Editing a minibinder against an archaeal esterase

The target is an esterase from Archaea, possibly a single domain of it: MLSVEDAYKIFHLDGFLRNINVSDIRLSRGHAEIEIPLEKNLLRVGGIMNGGAIMALSDAVGGISVMTNEGVQNEFTVNLNVNYLRQISTGPVKFIATTDRIGGKLAFCRIEVVDGNQELCATLIGTWYVVR

The starting binder was a minibinder of 94 residues: SERARIHADIAQLLKMMHHVKAALKHGDMAKAKKLAQDIIAYTKEAIGRLSGKYPRVKAFLQDHLAQMEELAKNPTEDKLFNIITNFLEEWDKQ

Backbone model:
Amino acid sequence: MLSVEDAYKIFHLDGFLRNINVSDIRLSRGHAEIEIPLEKNLLRVGGIMNGGAIMALSDAVGGISVMTNEGVQNEFTVNLNVNYLRQISTGPVKFIATTDRIGGKLAFCRIEVVDGNQELCATLIGTWYVVR
Amino acid sequence: SERARIHADIAQLLKMMHHVKAALKHGDMAKAKKLAQDIIAYTKEAIGRLSGKYPRVKAFLQDHLAQMEELAKNPTEDKLFNIITNFLEEWDKQ
């Protein structure tokens, strides 16, 4: 089961994620929350959070939530679908991932993205391949 | 349990170091130095909470304290990256 220390290690060493600051990580079985300050490197032209950044961070947090389940050695994203509900212009941004179902080979997760005003700004569903 | 409190302290130290990282990335030297001092204080308190049952954890935290004291004199992104890397590698040995 992935620890909070392991999750910080991912955000420290990953070639992409190490360029994104993380202010908090909270984990429990099948659940991951990360808090990301809304910094300039995450904004598109116009001062709102880049939709691709939302996808990339949601993918990372979804995979982390899969790794918090027992017996999971690794994960690979199969698909991830997003509904962009509200522009994000106020941080910090919180990504909340829940593993809704996990079997021997596949995990199904939902992610909610909440802005600094506690408004729900995106919802995602995805499927991960599970390595045991 | 004491082991659980130790793990909570490690997670908190990682969180605090990532806050220093953010301050340095923004060029906010005053904030980076203040946050580094907060880590120094927290690490001293964590050391003080340890029973005699965890001498290797104590040595680990004392080494981290020394590195953070040096960082606080002149924080840089590269120094902090190396401190976090060493912290994670040495903690994996515990």

Nothing here was measured, and every structure and outcome is a computed prediction.

The first round made the edits I10H+L14I+H18A+K25R. On the binder's first helix, I10 lay against target E5, L14 against E5 and Y8, and H18 against Y8 and V22, while K25 hydrogen-bonded to the backbone of N19. The combination was predicted to be severely damaging, and the starting design remained the current lead. No reliable binding arrangement emerged, so no single edit could be blamed.

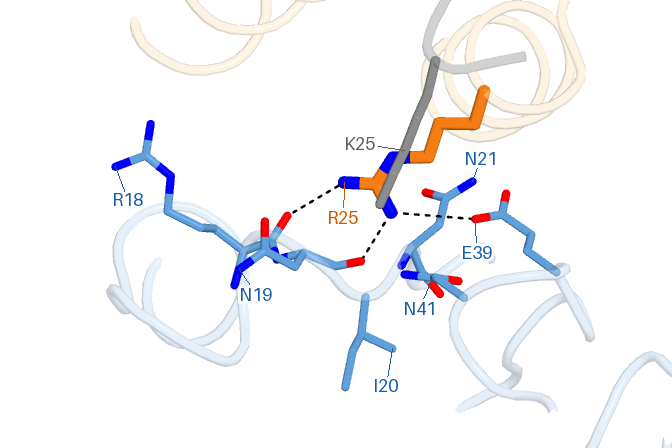
K25R near target R18, N19 and N21, with the old side chain gray, the new one orange and target residues blue. Dashes in these pictures mark polar contacts in a single prediction; a bond that most other predictions lack is treated as absent in the text.

Round two tried I10L+K15R+K25M+L88K. Besides I10 and K25, this changed K15, which formed a salt bridge with target D24, and L88, which rested on target K9 and H12 from the fourth helix. Predicted binding was far weaker, and the complex could not be modelled with confidence. A lysine beside target K9 may have been repelled, though that edit was not tested alone.

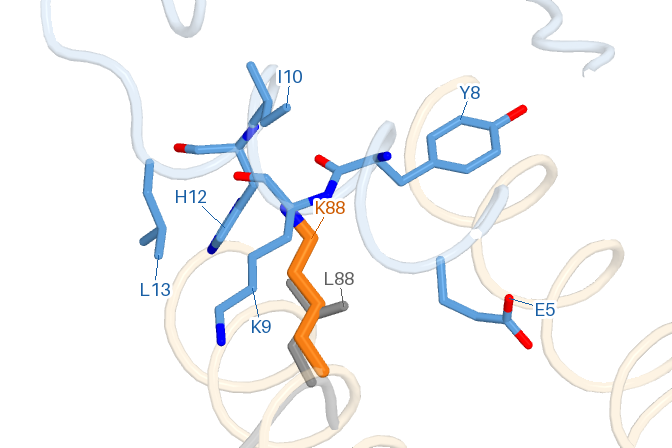
L88K near target Y8, K9 and H12, with the variant overlaid on the earlier design's pose.

Round three was F81A, on the fourth helix. F81 touched target H12 with its ring and hydrogen-bonded to it through its backbone. The edit was predicted to be damaging. Alanine kept the bond but lost the packing, suggesting that the ring itself contributed.

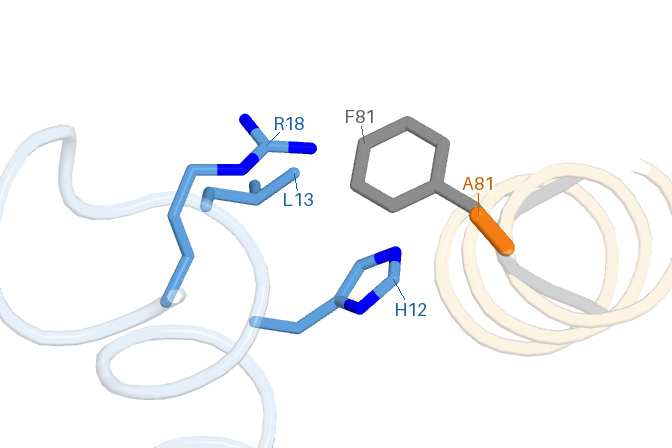
F81A beside target H12, L13 and R18.

One turn along, T85G replaced a threonine that hydrogen-bonded to target H12 through both backbone and side chain. This variant was predicted to bind more weakly. Only the backbone bond survived. The missing hydroxyl probably mattered, and glycine also tends to loosen helices.

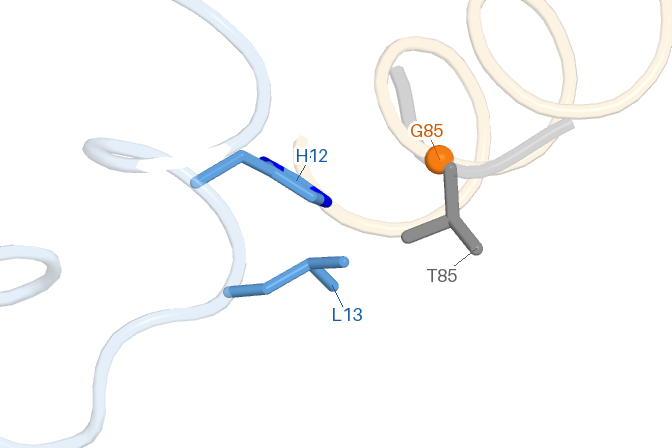
T85G beside target H12 and L13.

Round five, A22S, changed a first-helix alanine that sat against target N21. The prediction called it damaging. Serine bonded to target E39 and binder K21 now touched N21, but binder H26 lost its own bond to E39. The hydroxyl apparently just traded one hydrogen bond for another, while giving up alanine's packing.

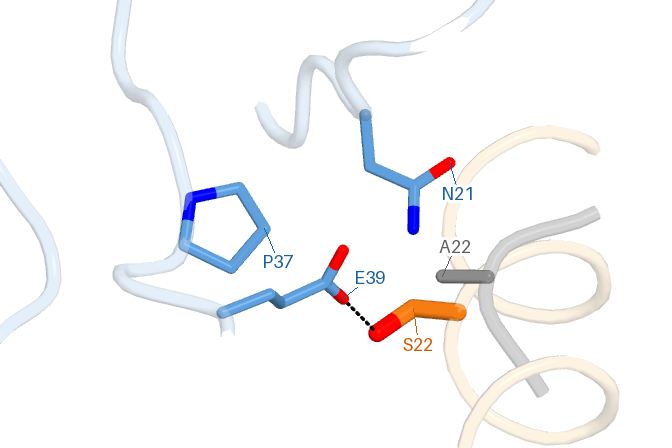
A22S among target N21, P37 and E39.

Next, F81E put an acid in place of the ring on target H12. Weaker binding was predicted. Glutamate hardly reached H12, and binder H18, K21 and A22 lost contacts with target V22, R18 and N21, respectively. Removing the ring may have shifted the whole binder.

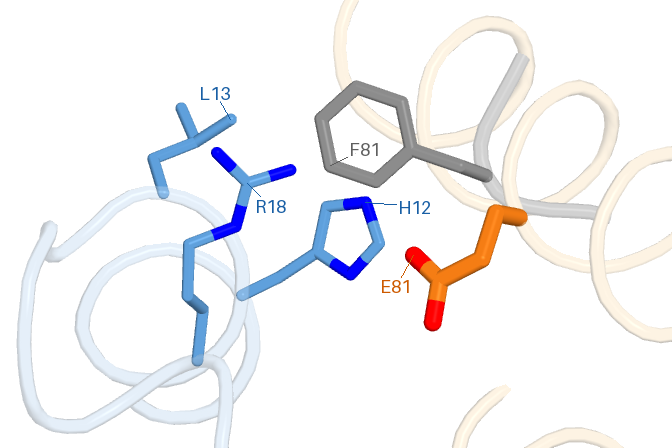
F81E beside target H12, L13 and R18.

Round seven was H18F, at the first-helix histidine lying against target Y8 and V22. It was predicted to be advantageous and became the current lead. Phenylalanine packed against target Y8, F11 and H12, and its larger, nonpolar ring likely suited that aromatic cluster better.

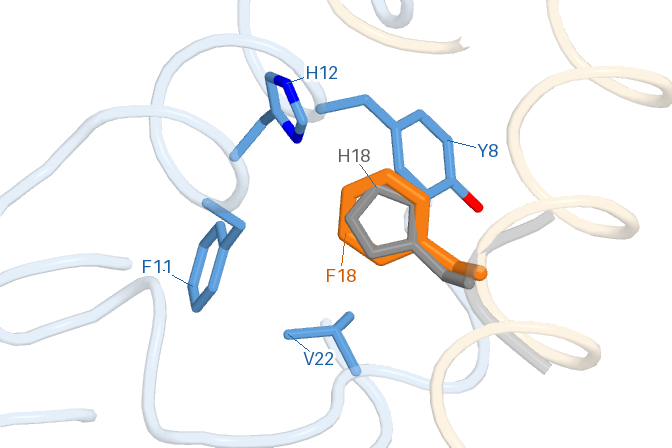
H18F among target Y8, F11, H12 and V22.

Onto this, round eight added F60M+I84M+N86H+L88F. Binder F60, on the third helix, and N86, on the fourth, had no lasting contact with the target, whereas I84 touched target H12 and L88 touched K9 and H12. The variant was predicted to bind more tightly, and all four edits were carried into the current lead. M84 stayed on H12, F88 additionally reached Y8, and M60 and H86 remained uninvolved. Binder F81 lost its backbone bond to H12, and binder D92 no longer sat close to the like-charged target D6. Wider aromatic packing was a plausible reason for the gain, but credit belonged to the set.

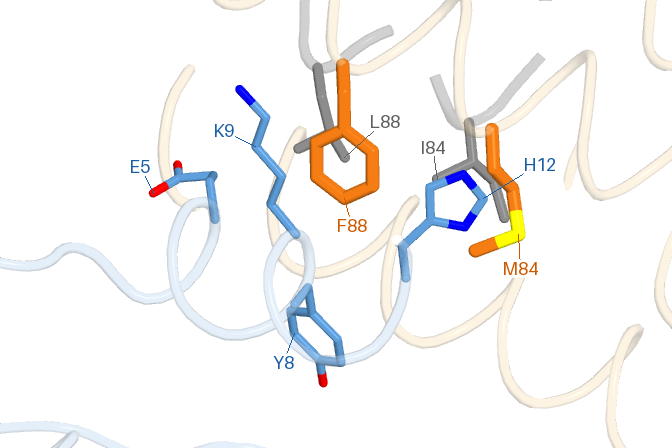
L88F and I84M near target Y8, K9 and H12.

Round nine, M84F, replaced the new methionine on target H12. This was predicted to be damaging. Phenylalanine still touched H12, but binder T85 lost its backbone bond there, and binder F81 lost a contact the current lead made with target R18. Despite added packing on the first helix, the rigid ring seemed to displace its neighbors.

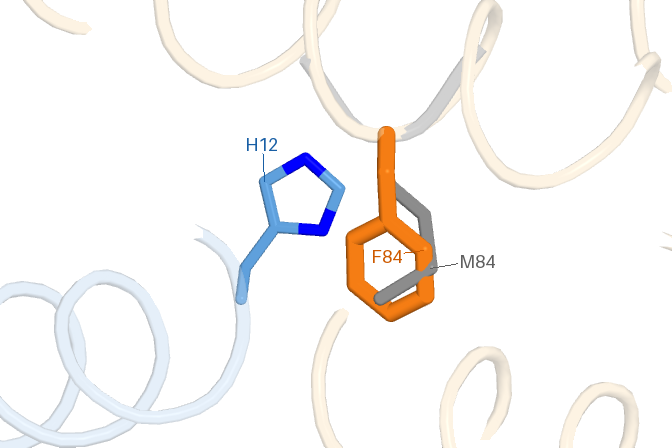
M84F against target H12.

In round ten, F88W enlarged the ring covering target Y8, K9 and H12. The variant was predicted to bind much more weakly. Tryptophan kept those contacts and bonded to the backbone of target E5, while binder T85 lost its backbone bond to H12. Extra bulk may have nudged the helix, though the contacts hardly explained so large a drop.

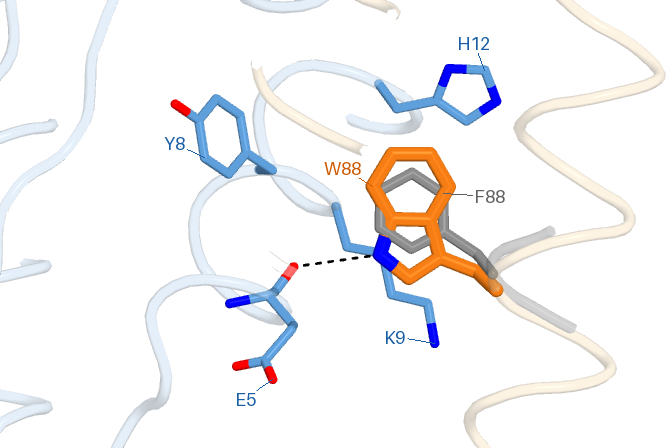
F88W near target E5, Y8, K9 and H12.

Round eleven made F18A, at a ring that in the current lead touched target Y8, F11, H12 and V22. Binding was predicted to weaken. Alanine only grazed Y8 and V22, presumably leaving a gap in the aromatic cluster.

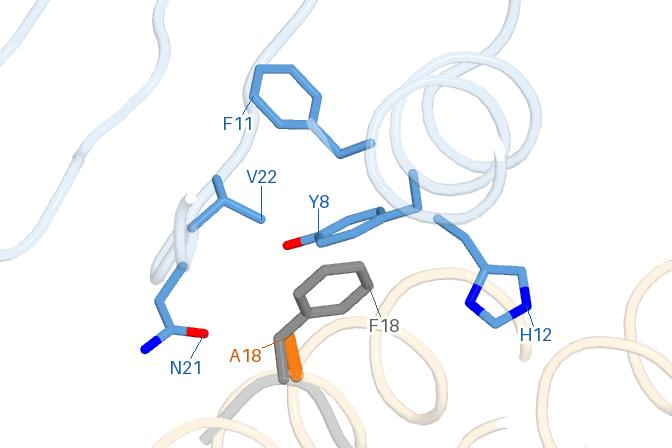
F18A among target Y8, F11, H12 and V22.

Round twelve combined K21P+M84L+F88L+D92H. Binder K21 bonded to the backbone of target R18, M84 and F88 both packed around target H12, and D92 formed a salt bridge with target K9. Together the edits were predicted to be highly damaging. L84 stayed on H12, but L88 missed Y8, P21 merely brushed N21, and H92 scarcely met K9. Binder F18, K25 and H26 also lost contacts. Proline may have distorted the first helix, although any of these losses could have contributed.

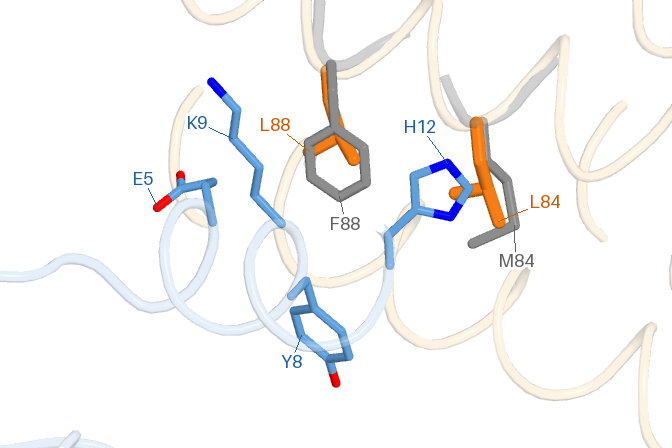
F88L and M84L near target Y8, K9 and H12.

Then came F18W, again at the ring touching target Y8, F11, H12 and V22. It was predicted to bind more weakly. Tryptophan kept all those partners and added target N21, so lost contacts were not the explanation. With histidine and alanine also less favorable, phenylalanine seemed the closest fit in size and polarity.

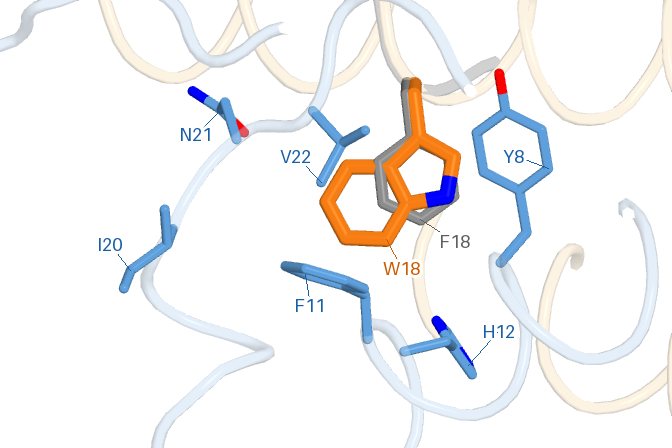
F18W among target Y8, F11, H12, N21 and V22.

Round fourteen tried H7R+A59R+M84Q+F88L. Binder H7 hydrogen-bonded to target E5, A59 on the third helix had no stable target contact, M84 lay on target H12, and F88 spanned Y8, K9 and H12. The set was predicted to be damaging. R7 formed a salt bridge with E5, R59 stayed uninvolved and Q84 still touched H12, but L88 missed Y8 and binder F81 left target R18. The new charge pair perhaps could not offset the reduced packing.

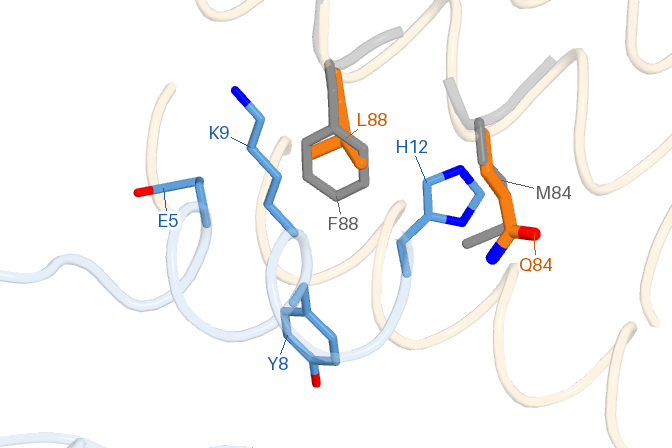
F88L and M84Q near target Y8, K9 and H12.

Round fifteen, F81Y, added a hydroxyl to the ring lying on target H12 and R18. The edit was predicted to be tolerated, with essentially no change, and the current lead kept phenylalanine. Tyrosine held on to H12 but not R18. Given the alanine and glutamate results, a ring against H12 appeared to be what counted.

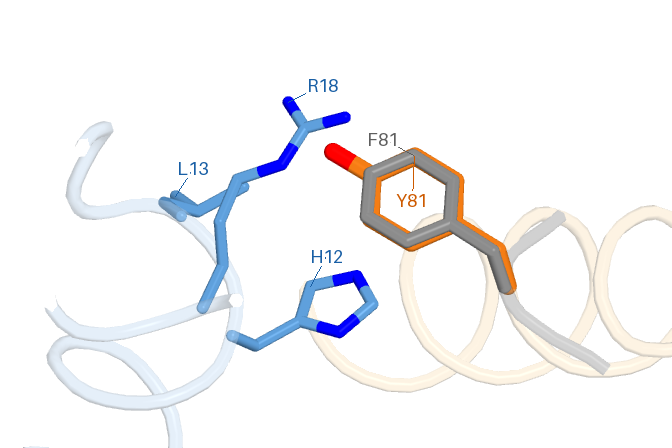
F81Y beside target H12, L13 and R18.

K21D then reversed the charge of the lysine bonded to the backbone of target R18. The predicted effect was damaging. Aspartate only skimmed target N21, and binder K25 lost its bond to the backbone of N19. A short acid cannot donate a hydrogen bond to a backbone carbonyl as lysine can, which probably loosened this end of the interface.

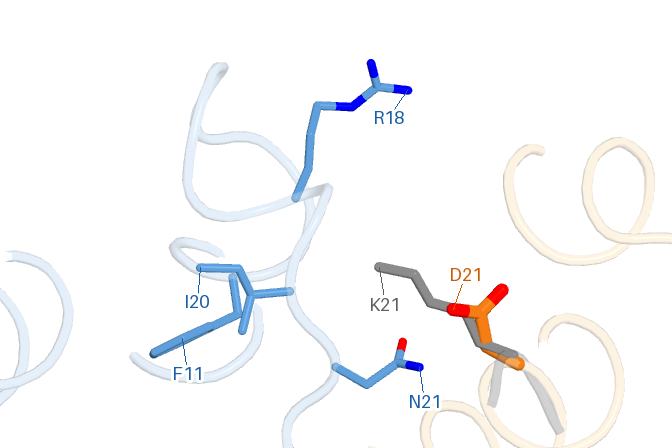
K21D near target R18, I20 and N21.

Round seventeen made H7Y+A22V+F81V+T85I. Binder H7 bonded to target E5, A22 sat against N21, F81 lay on H12 and R18, and T85 hydrogen-bonded to H12. The variant was predicted to bind far more weakly, and no dependable placement was found. Losing both the ring and the hydroxyl at H12 was a plausible cause, though the edits could not be separated.

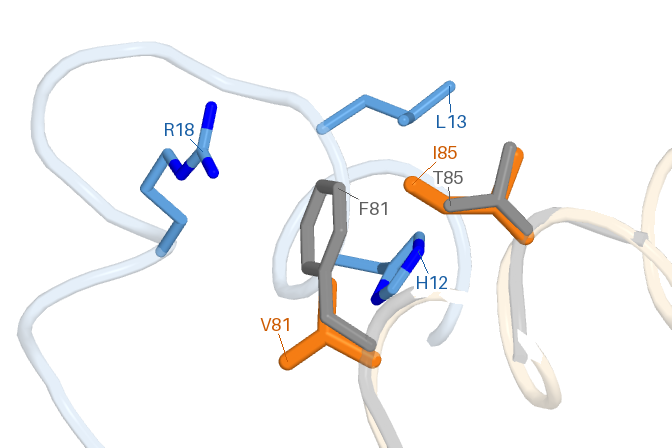
F81V and T85I near target H12 and R18, with the variant overlaid on the earlier design's pose.

The best design overall came from round eight and carried H18F+F60M+I84M+N86H+L88F. It had a confidently modelled interface and was predicted to bind far more tightly than the start.

Its sequence was: SERARIHADIAQLLKMMFHVKAALKHGDMAKAKKLAQDIIAYTKEAIGRLSGKYPRVKAMLQDHLAQMEELAKNPTEDKLFNIMTHFFEEWDKQ

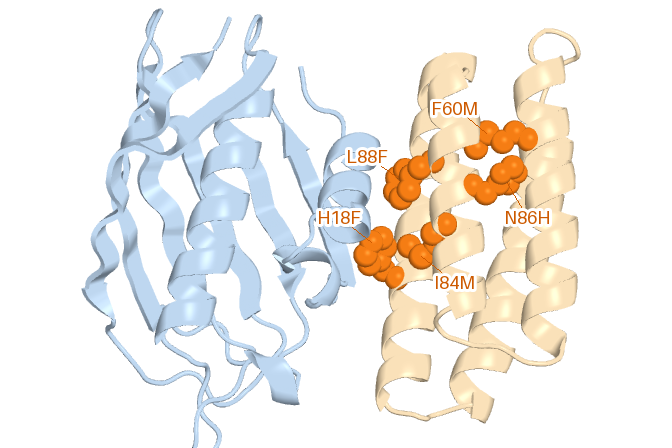
The final complex, with the target pale blue, the binder pale orange and the side chains that differ from the start as orange spheres.

For this target, the predictions favored well-fitted packing around its helical Y8, F11 and H12, supplied by the binder's first and fourth helices. They preferred phenylalanine at binder position 18, phenylalanine or tyrosine at 81, and threonine at 85 to hydrogen-bond with target H12. Flexible methionine at 84 and phenylalanine at 88 also served well, though they arrived in a group.

Around that core, the predictions favored alanine at binder position 22 and lysine at 21, reaching the backbone of target R18. The best design also kept binder L14 on target E5 and Y8, salt bridges from binder K15 and D92 to target D24 and K9, and hydrogen bonds from binder H7, H19 and K25, none tested alone. The predictions disfavored tryptophan at 18 or 88, phenylalanine at 84, acids at 21 or 81, and stripping the side chains at 18, 81 or 85. An added contact often came with weaker predicted binding, so fit appeared to matter more than bulk.